The target is the cation tolerance protein CutA from Opitutaceae.

Target sequence: MRLGWTTLSERADAEKLARAAVAQGLAACVKIEGPICSVYRWQGKVEEALEYRLCFKLLPEHSAALEALVHRLHPYDIPEWVCVDAAQISEKYLSWAQQPC

Starting nanobody, numbered sequentially along the chain: QVQLVESGGGLVQAGDSLRLSCAASGRTFSKYSYGWFRQALGKEREFVAVINLNNGRTYYTDSVKGRFTISRDNAKNTVYLQMNSLKPEDTAVYYCARGKIVRATSSSAQLNVDYWGQGTQVTVSS

Folding the sequences together gives this model.
Amino acid sequence: MRLGWTTLSERADAEKLARAAVAQGLAACVKIEGPICSVYRWQGKVEEALEYRLCFKLLPEHSAALEALVHRLHPYDIPEWVCVDAAQISEKYLSWAQQPC
Amino acid sequence: QVQLVESGGGLVQAGDSLRLSCAASGRTFSKYSYGWFRQALGKEREFVAVINLNNGRTYYTDSVKGRFTISRDNAKNTVYLQMNSLKPEDTAVYYCARGKIVRATSSSAQLNVDYWGQGTQVTVSS
Repeated sequence: MRLGWTTLSERADAEKLARAAVAQGLAACVKIEGPICSVYRWQGKVEEALEYRLCFKLLPEHSAALEALVHRLHPYDIPEWVCVDAAQISEKYLSWAQQPC
Repeated sequence: QVQLVESGGGLVQAGDSLRLSCAASGRTFSKYSYGWFRQALGKEREFVAVINLNNGRTYYTDSVKGRFTISRDNAKNTVYLQMNSLKPEDTAVYYCARGKIVRATSSSAQLNVDYWGQGTQVTVSS
């Protein structure tokens, strides 16, 4: 099981991306969190913005295809995409995540 | 090396239309985002419009929504800004920019610019 994260500014875009990932079988589920406060440097200044964060739960074999979908549908040219592998996953949850459809 | 060449500026009356063009030289036109920024006398340069050529998404500042349309012609490596219903407050030097969108909302975009055009003057008299 792998977890992947991206962020974007509009909830409608988050919903569209999340639904596409699940409908195409690339993520078992997607959590949409927000609004969150992103803090970053832009043109020499520290700025803040409200964004939505998506957490994708995916099987590793879908990782390349899911990343491609994120880059295709994401409104930014340079989207965040960060993944980690789960150290543990319950057997029941993994069995559910591996089901076709 | 990329060059951006703006054209189509001029002096017009309020209510008139103008179309600005930005011709891009170099490779990989469709892999970037292109935007228009403007700078009025005594003011900071401000975002007007941007188009992401990869996915076709467009973003406009609120004051130009419904009046300005950004578009592209991939065969000519050219981005356009159609400016309708011009107002005296639209008077500015308009700059074309190429870059990558880092963050965008429905009314703003942060474009990480790697090339700027020279600018074209648009003057709208009352």

All structures and binding outcomes described here are computed predictions, not measurements.

## Variant 1: position 57

The binder receives tyrosine in place of Arg57, a CDR2 residue that forms a salt bridge with target Asp13. In a word, the predicted effect is neutral, so the starting design remains the reference, the best design so far. The tyrosine hydrogen-bonds to the backbone of target Leu73 and rests against Pro75, which may offset the lost salt bridge. Elsewhere, binder Arg103 stops packing against target Glu51.

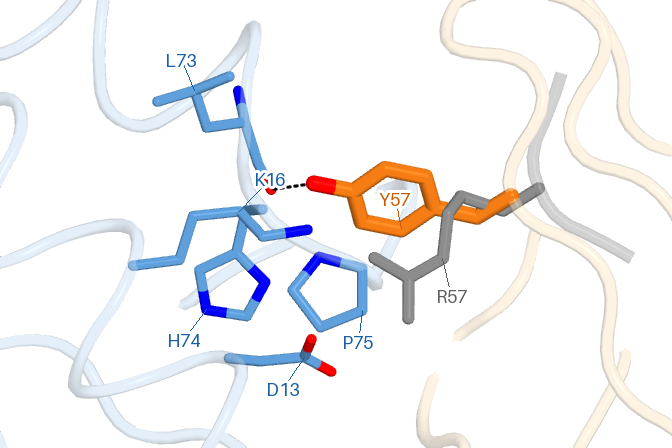
Tyrosine (orange) in place of Arg57 (gray), with target Asp13, Leu73 and Pro75 (blue). These views use one predicted model apiece and draw its polar contacts as dashes; the description keeps to bonds found in a majority of the models.

## Variant 2: position 101

Histidine is tried in place of Ile101, which lies in CDR3 against target Tyr76 and makes backbone hydrogen bonds with Asp77 and Ile78. This variant is predicted to bind far more weakly than the reference. No reliable complex emerges; a polar ring may fit poorly here and disturb the backbone pairing.

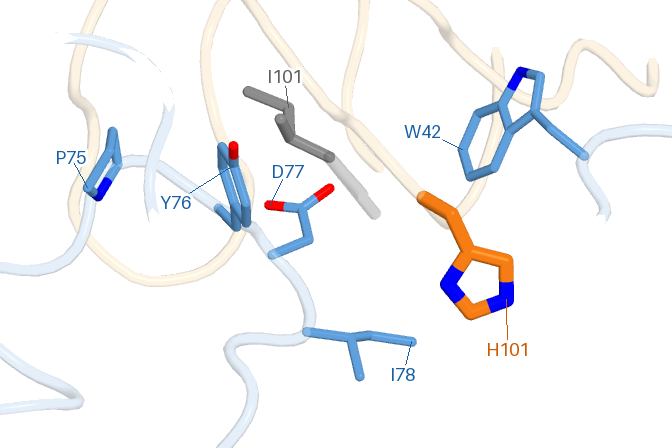
Histidine in place of Ile101, with target Tyr76, Asp77 and Ile78.

## Variant 3: position 103

Valine stands in place of Arg103, a CDR3 residue that contacts target Tyr40 and Tyr76 and forms a salt bridge with Glu51. The modelled variant behaves as a severely compromised binder. Its placement is uncertain, but valine presumably lacks both the reach and the charge for these interactions.

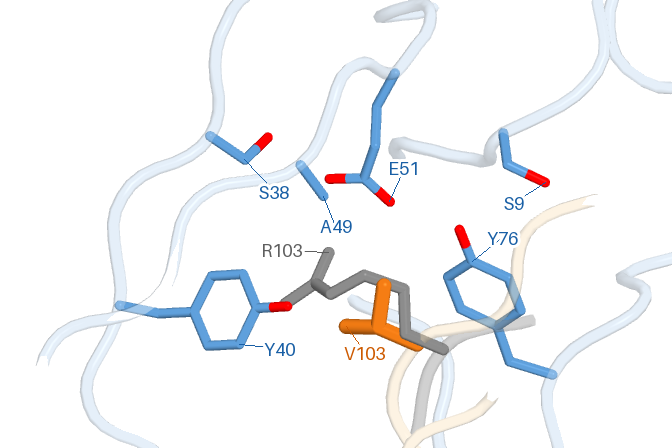
Valine in place of Arg103, with target Tyr40, Glu51 and Tyr76.

## Variant 4: position 100

CDR3 takes glutamine in place of Lys100, which lies against target Asp77 and Ile78. The prediction classes this change as affinity-neutral, and it is not kept. Glutamine preserves the same packing, suggesting that the positive charge contributes little.

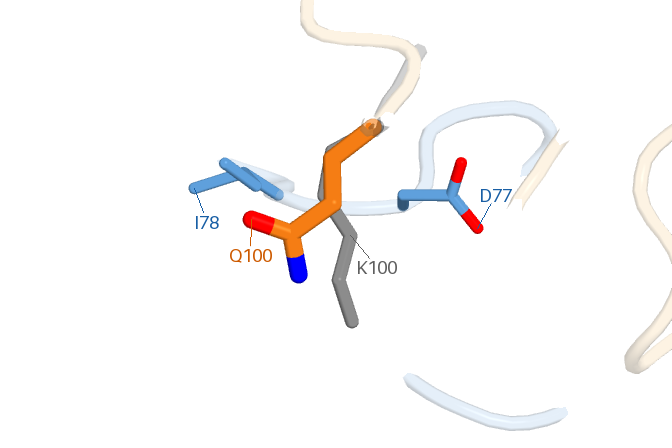
Glutamine in place of Lys100, with target Asp77 and Ile78.

## Variant 5: positions 33 and 52

Glycine in place of Ser33 in CDR1 accompanies aspartate in place of Asn52 in CDR2. Both original residues hydrogen-bond to target Asp77. In short, predicted binding is far worse, and no dependable arrangement is found. Lost hydrogen bonds and repulsion between the aspartates are plausible causes, although this variant cannot separate the changes.

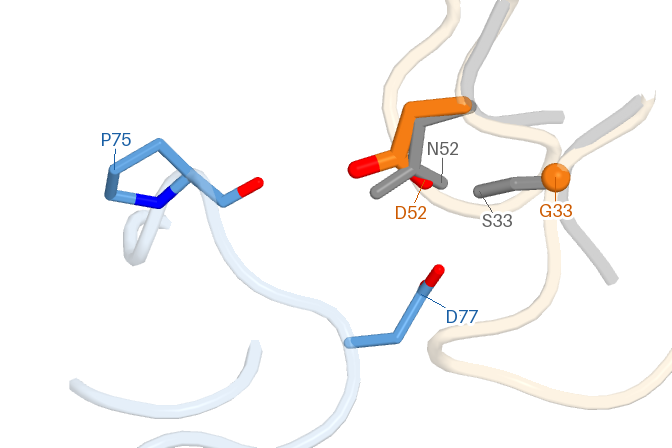
Glycine in place of Ser33 and aspartate in place of Asn52, overlaid on the reference pose with target Pro75 and Asp77.

## Variant 6: position 33

Here the binder has histidine in place of Ser33, a hydrogen-bond partner of target Asp77. It is expected to be a much weaker binder than the reference. The complex is poorly defined, possibly because the ring needs more room than is available beside Asp77.

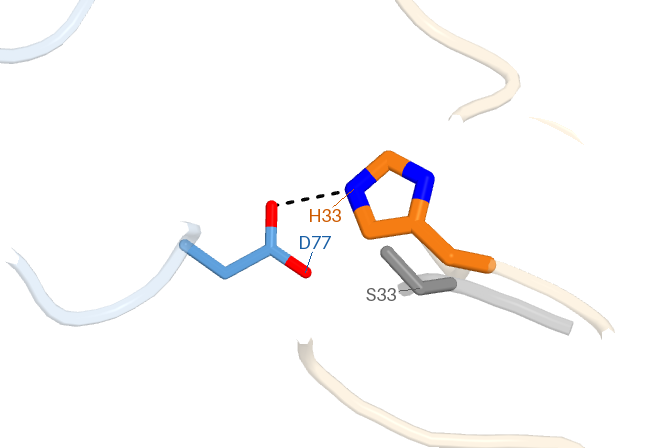
Histidine in place of Ser33, with target Asp77.

## Variant 7: position 100

Arginine goes in place of Lys100, which rests on target Asp77 and Ile78. In the prediction, this variant behaves much like the reference, which is retained. Arginine keeps those contacts without adding a salt bridge, again suggesting that packing matters more here than charge.

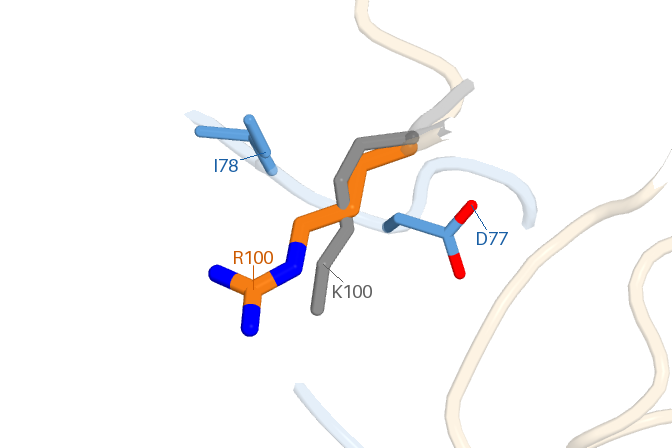
Arginine in place of Lys100, with target Asp77 and Ile78.

## Variant 8: positions 101 and 103

Asparagine in place of Ile101 is combined with glycine in place of Arg103. Between them, the original residues engage target Tyr40, Glu51 and the stretch from Tyr76 to Ile78. The pair is computed to be strongly affinity-reducing, with no trustworthy binding geometry. The loss of nonpolar packing and a salt bridge probably contributes, in unknown proportions.

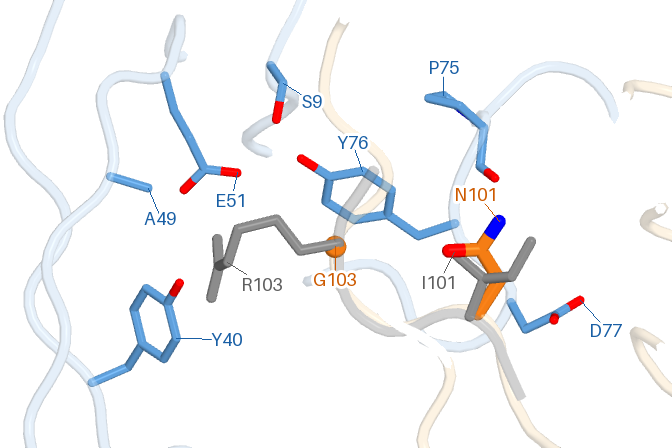
Asparagine in place of Ile101 and glycine in place of Arg103, overlaid on the reference pose with target Tyr40, Glu51 and Tyr76.

## Variant 9: positions 99 and 112

CDR3 receives glutamate in place of Gly99 and leucine in place of Asn112. The original residues only graze target Asp77 and Trp42, respectively. Put briefly, the predicted result is much worse, and the binder cannot be placed reliably. Glutamate might repel Asp77, or either change might distort the loop.

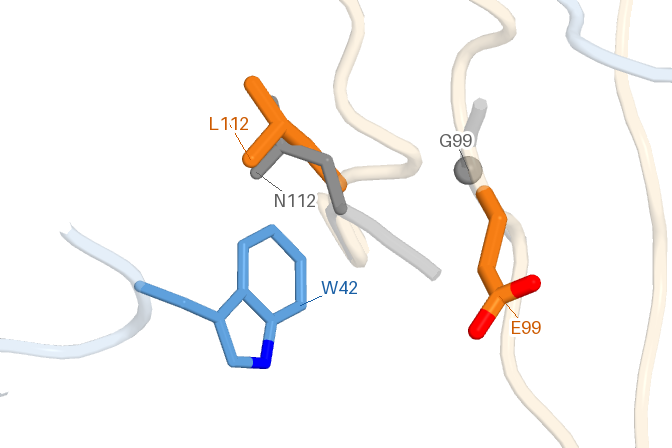
Glutamate in place of Gly99 and leucine in place of Asn112, overlaid on the reference pose with target Trp42.

## Variant 10: positions 101 and 111

Histidine in place of Ile101 is paired with valine in place of Leu111. The isoleucine lies along target Tyr76 to Ile78, while the leucine only brushes Trp42. Modelled binding is far weaker than that of the reference, without a convincing complex. Histidine alone already has this effect, so valine evidently offers no rescue.

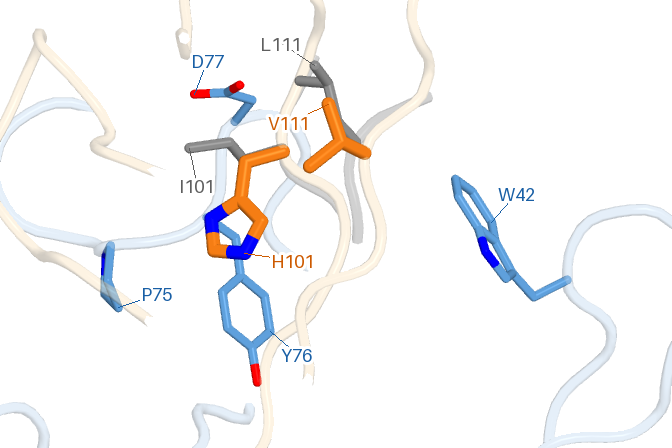
Histidine in place of Ile101 and valine in place of Leu111, with target Trp42, Tyr76 and Asp77.

## Variant 11: position 33

Proline is introduced in place of Ser33, which hydrogen-bonds to target Asp77. The computed variant behaves as an equivalent of the reference and is not adopted. Proline packs against Asp77 instead, so the hydrogen bond appears dispensable when a compact residue fills the space.

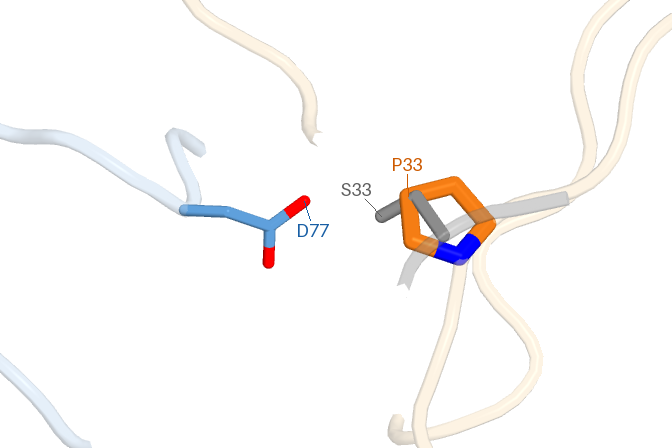
Proline in place of Ser33, with target Asp77.

## Variant 12: position 101

The change is tyrosine in place of Ile101, which leans on target Tyr76 and pairs with the backbone of Asp77 and Ile78. It falls among the changes predicted to reduce affinity sharply. No credible pose results, and together with the histidine result this suggests a site better suited to a branched aliphatic side chain than to a ring.

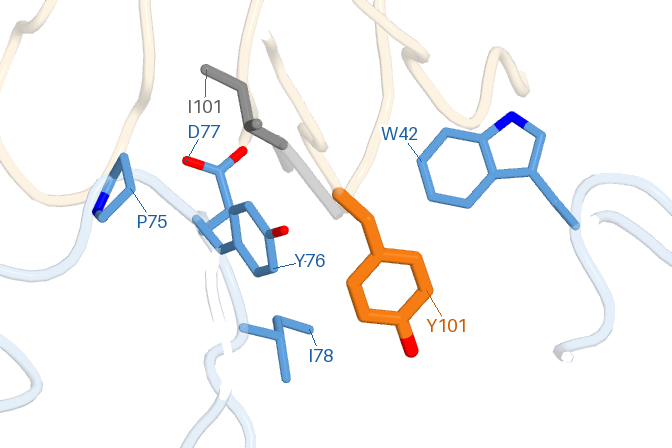
Tyrosine in place of Ile101, with target Trp42, Tyr76 and Ile78.

## Variant 13: positions 33 and 103

This variant has lysine in place of Ser33, which bonds to target Asp77, and leucine in place of Arg103, which meets target Tyr40, Glu51 and Tyr76. The prediction can be summed up as far worse, with the complex left unresolved. Crowding at position 33 and loss of the salt bridge at 103 are both possible causes.

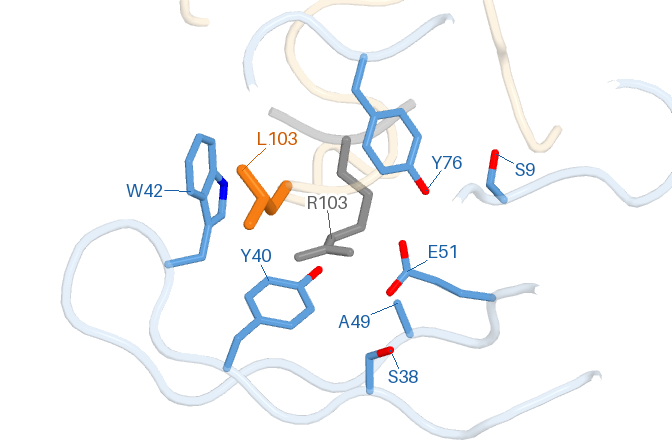
Leucine in place of Arg103, with target Tyr40, Glu51 and Tyr76.

## Variant 14: position 99

Proline is set in place of Gly99, which has only marginal contact with target Asp77. This variant is predicted to be a far weaker binder than the reference and has no dependable pose. Direct contacts do not explain the loss; CDR3 may need the small size or backbone freedom of glycine.

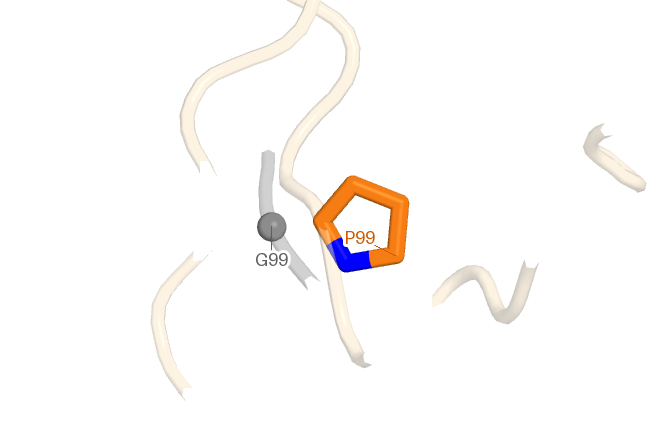
Proline in place of Gly99, with no target residue near enough to be drawn.

## Variant 15: position 110

Valine appears in place of Gln110, a CDR3 residue that hydrogen-bonds to target Tyr40 and Glu47 and lies against Tyr40 and Trp42. As modelled, the variant behaves as a compromised binder. Valine retains the aromatic contacts but loses the hydrogen bonds, which probably accounts for the decline.

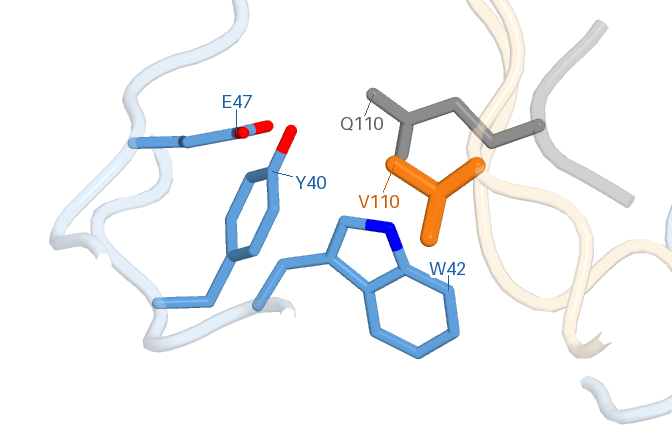
Valine in place of Gln110, with target Tyr40, Trp42 and Glu47.

## Variant 16: position 110

Arginine is tried in place of Gln110, the partner of target Tyr40, Trp42 and Glu47. The prediction classes the change as affinity-enhancing, and this variant becomes the reference. Arginine stays against Trp42 and forms a salt bridge with Glu47. That charge pairing seems to outweigh the lost contacts with Tyr40.

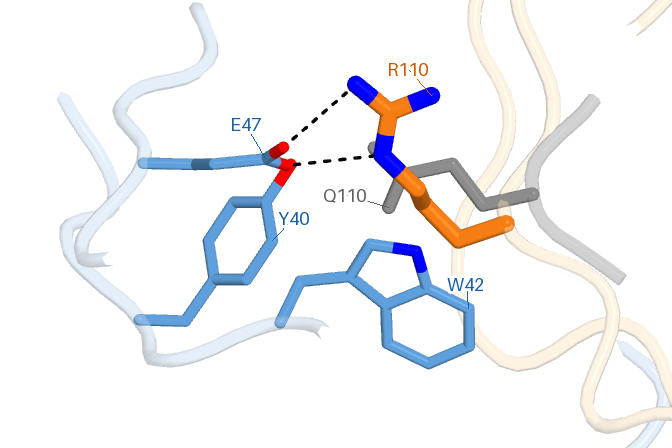
Arginine in place of Gln110, with target Tyr40, Trp42 and Glu47.

## Variant 17: positions 55 and 112

The binder takes glutamine in place of Asn55 in CDR2 and glutamine in place of Asn112 in CDR3. The former asparagine lightly touches target His74 and Pro75, the latter Trp42. In a word, predicted binding is better, and both changes join Arg110 in the reference.

Gln55 makes no persistent contact, and Gln112 only skims target Trp42 and Ile78. Elsewhere, binder Leu53 settles against target Asp77, binder Tyr59 hydrogen-bonds to the backbone of target Pro75, and binder Asn52 loses its bond to Asp77. The glutamines' own contacts do not explain the gain, which may reflect a shift of CDR2 and cannot be assigned to either change.

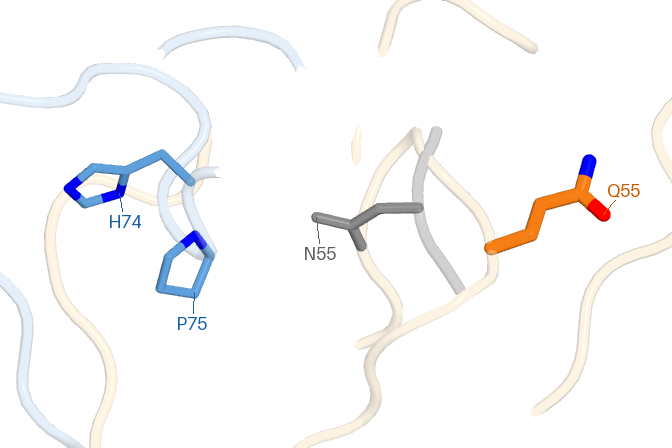
Glutamine in place of Asn55, with target His74 and Pro75.

## Variant 18: position 54

CDR2 receives arginine in place of Asn54, which scarcely reaches target His71 and Arg72. This variant is predicted to bind more strongly than the reference and replaces it.

The new arginine hydrogen-bonds to the backbone of target His71, Arg72, His74 and Tyr76 and forms a salt bridge with Asp77. Its long, cationic side chain probably suits the carbonyl groups exposed where a target helix gives way to a loop. Binder Asn52 gains a hydrogen bond to the backbone of target Pro75, while binder Leu53, Tyr59 and Thr105 lose contacts with target Asp77, Pro75 and Ser9, respectively.

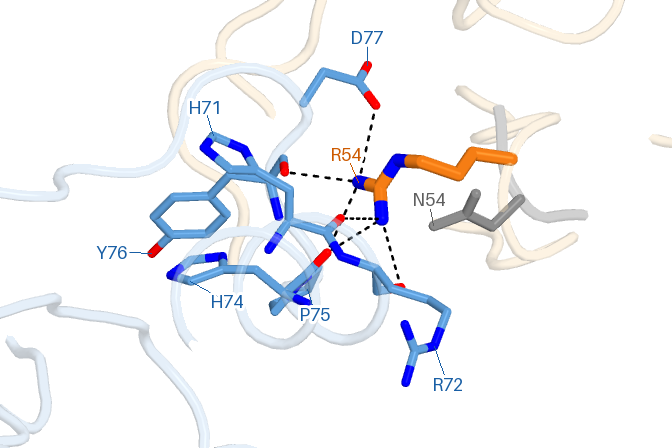
Arginine in place of Asn54, with target His71, Arg72, His74, Tyr76 and Asp77.

## Variant 19: position 52

Aspartate stands in place of Asn52, which now hydrogen-bonds to the backbone of target Pro75. The variant behaves as an impaired binder in the prediction and is not kept. Asp52 has no lasting target contact. Binder Arg54 exchanges its bonds to the backbone of target His71 and Arg72 for bonding to Pro75, binder Gln55 loses its bond to Arg72, and binder Leu53 returns to Asp77. A negative charge near target Asp77 plausibly unsettles this network.

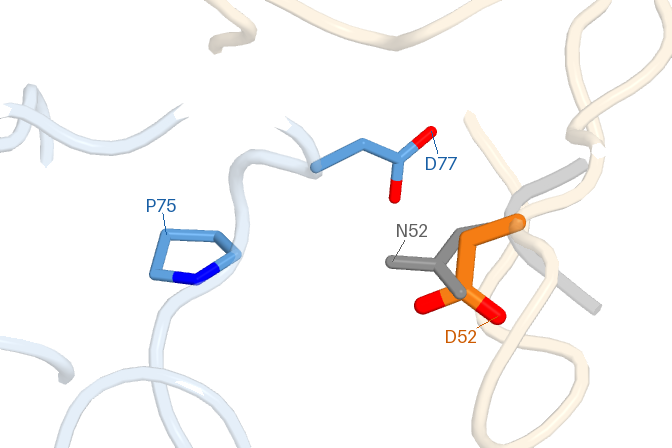
Aspartate in place of Asn52, with target Pro75 and Asp77.

## What the predictions favor

The best design is variant 18, with arginine in place of Asn54 and Gln110 and glutamine in place of Asn55 and Asn112. Its interface is modelled with confidence, and its predicted binding is far better than that of the starting design.

Final sequence: QVQLVESGGGLVQAGDSLRLSCAASGRTFSKYSYGWFRQALGKEREFVAVINLRQGRTYYTDSVKGRFTISRDNAKNTVYLQMNSLKPEDTAVYYCARGKIVRATSSSARLQVDYWGQGTQVTVSS

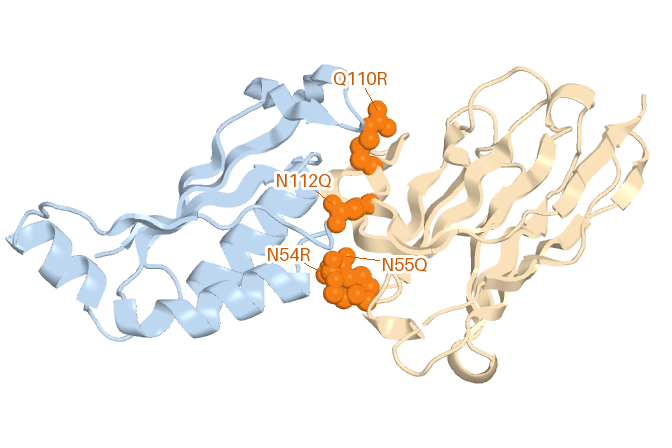
The whole final complex, with the target pale blue, the binder pale orange and the changed side chains as orange spheres.

The predictions favor a binder that holds the target segment from His71 to Ile78 while engaging Tyr40, Trp42 and the nearby glutamates. In CDR3, they favor isoleucine at 101, which packs against target Tyr76 and pairs with the adjacent backbone. Arginines at 103 and 110 each combine aromatic packing with a salt bridge, to target Glu51 and Glu47 respectively.

In CDR2, the preference is for hydrogen-bond donors that reach the target backbone: asparagine at 52 and arginine at 54, which also pairs with target Asp77. Binder Gln55 joins this network in the final complex, bonding to the backbone of target Arg72, Leu73 and His74, although its benefit is tested only together with Gln112. Positive charge is not needed everywhere, since position 100 accepts glutamine and position 57 accepts tyrosine.

The predictions also favor keeping glycine at 99 and a compact residue, serine or proline, at 33. They disfavor bulk at 33, aromatic rings at 101, short nonpolar side chains at 103 or 110, and a negative charge at 52, close to target Asp77.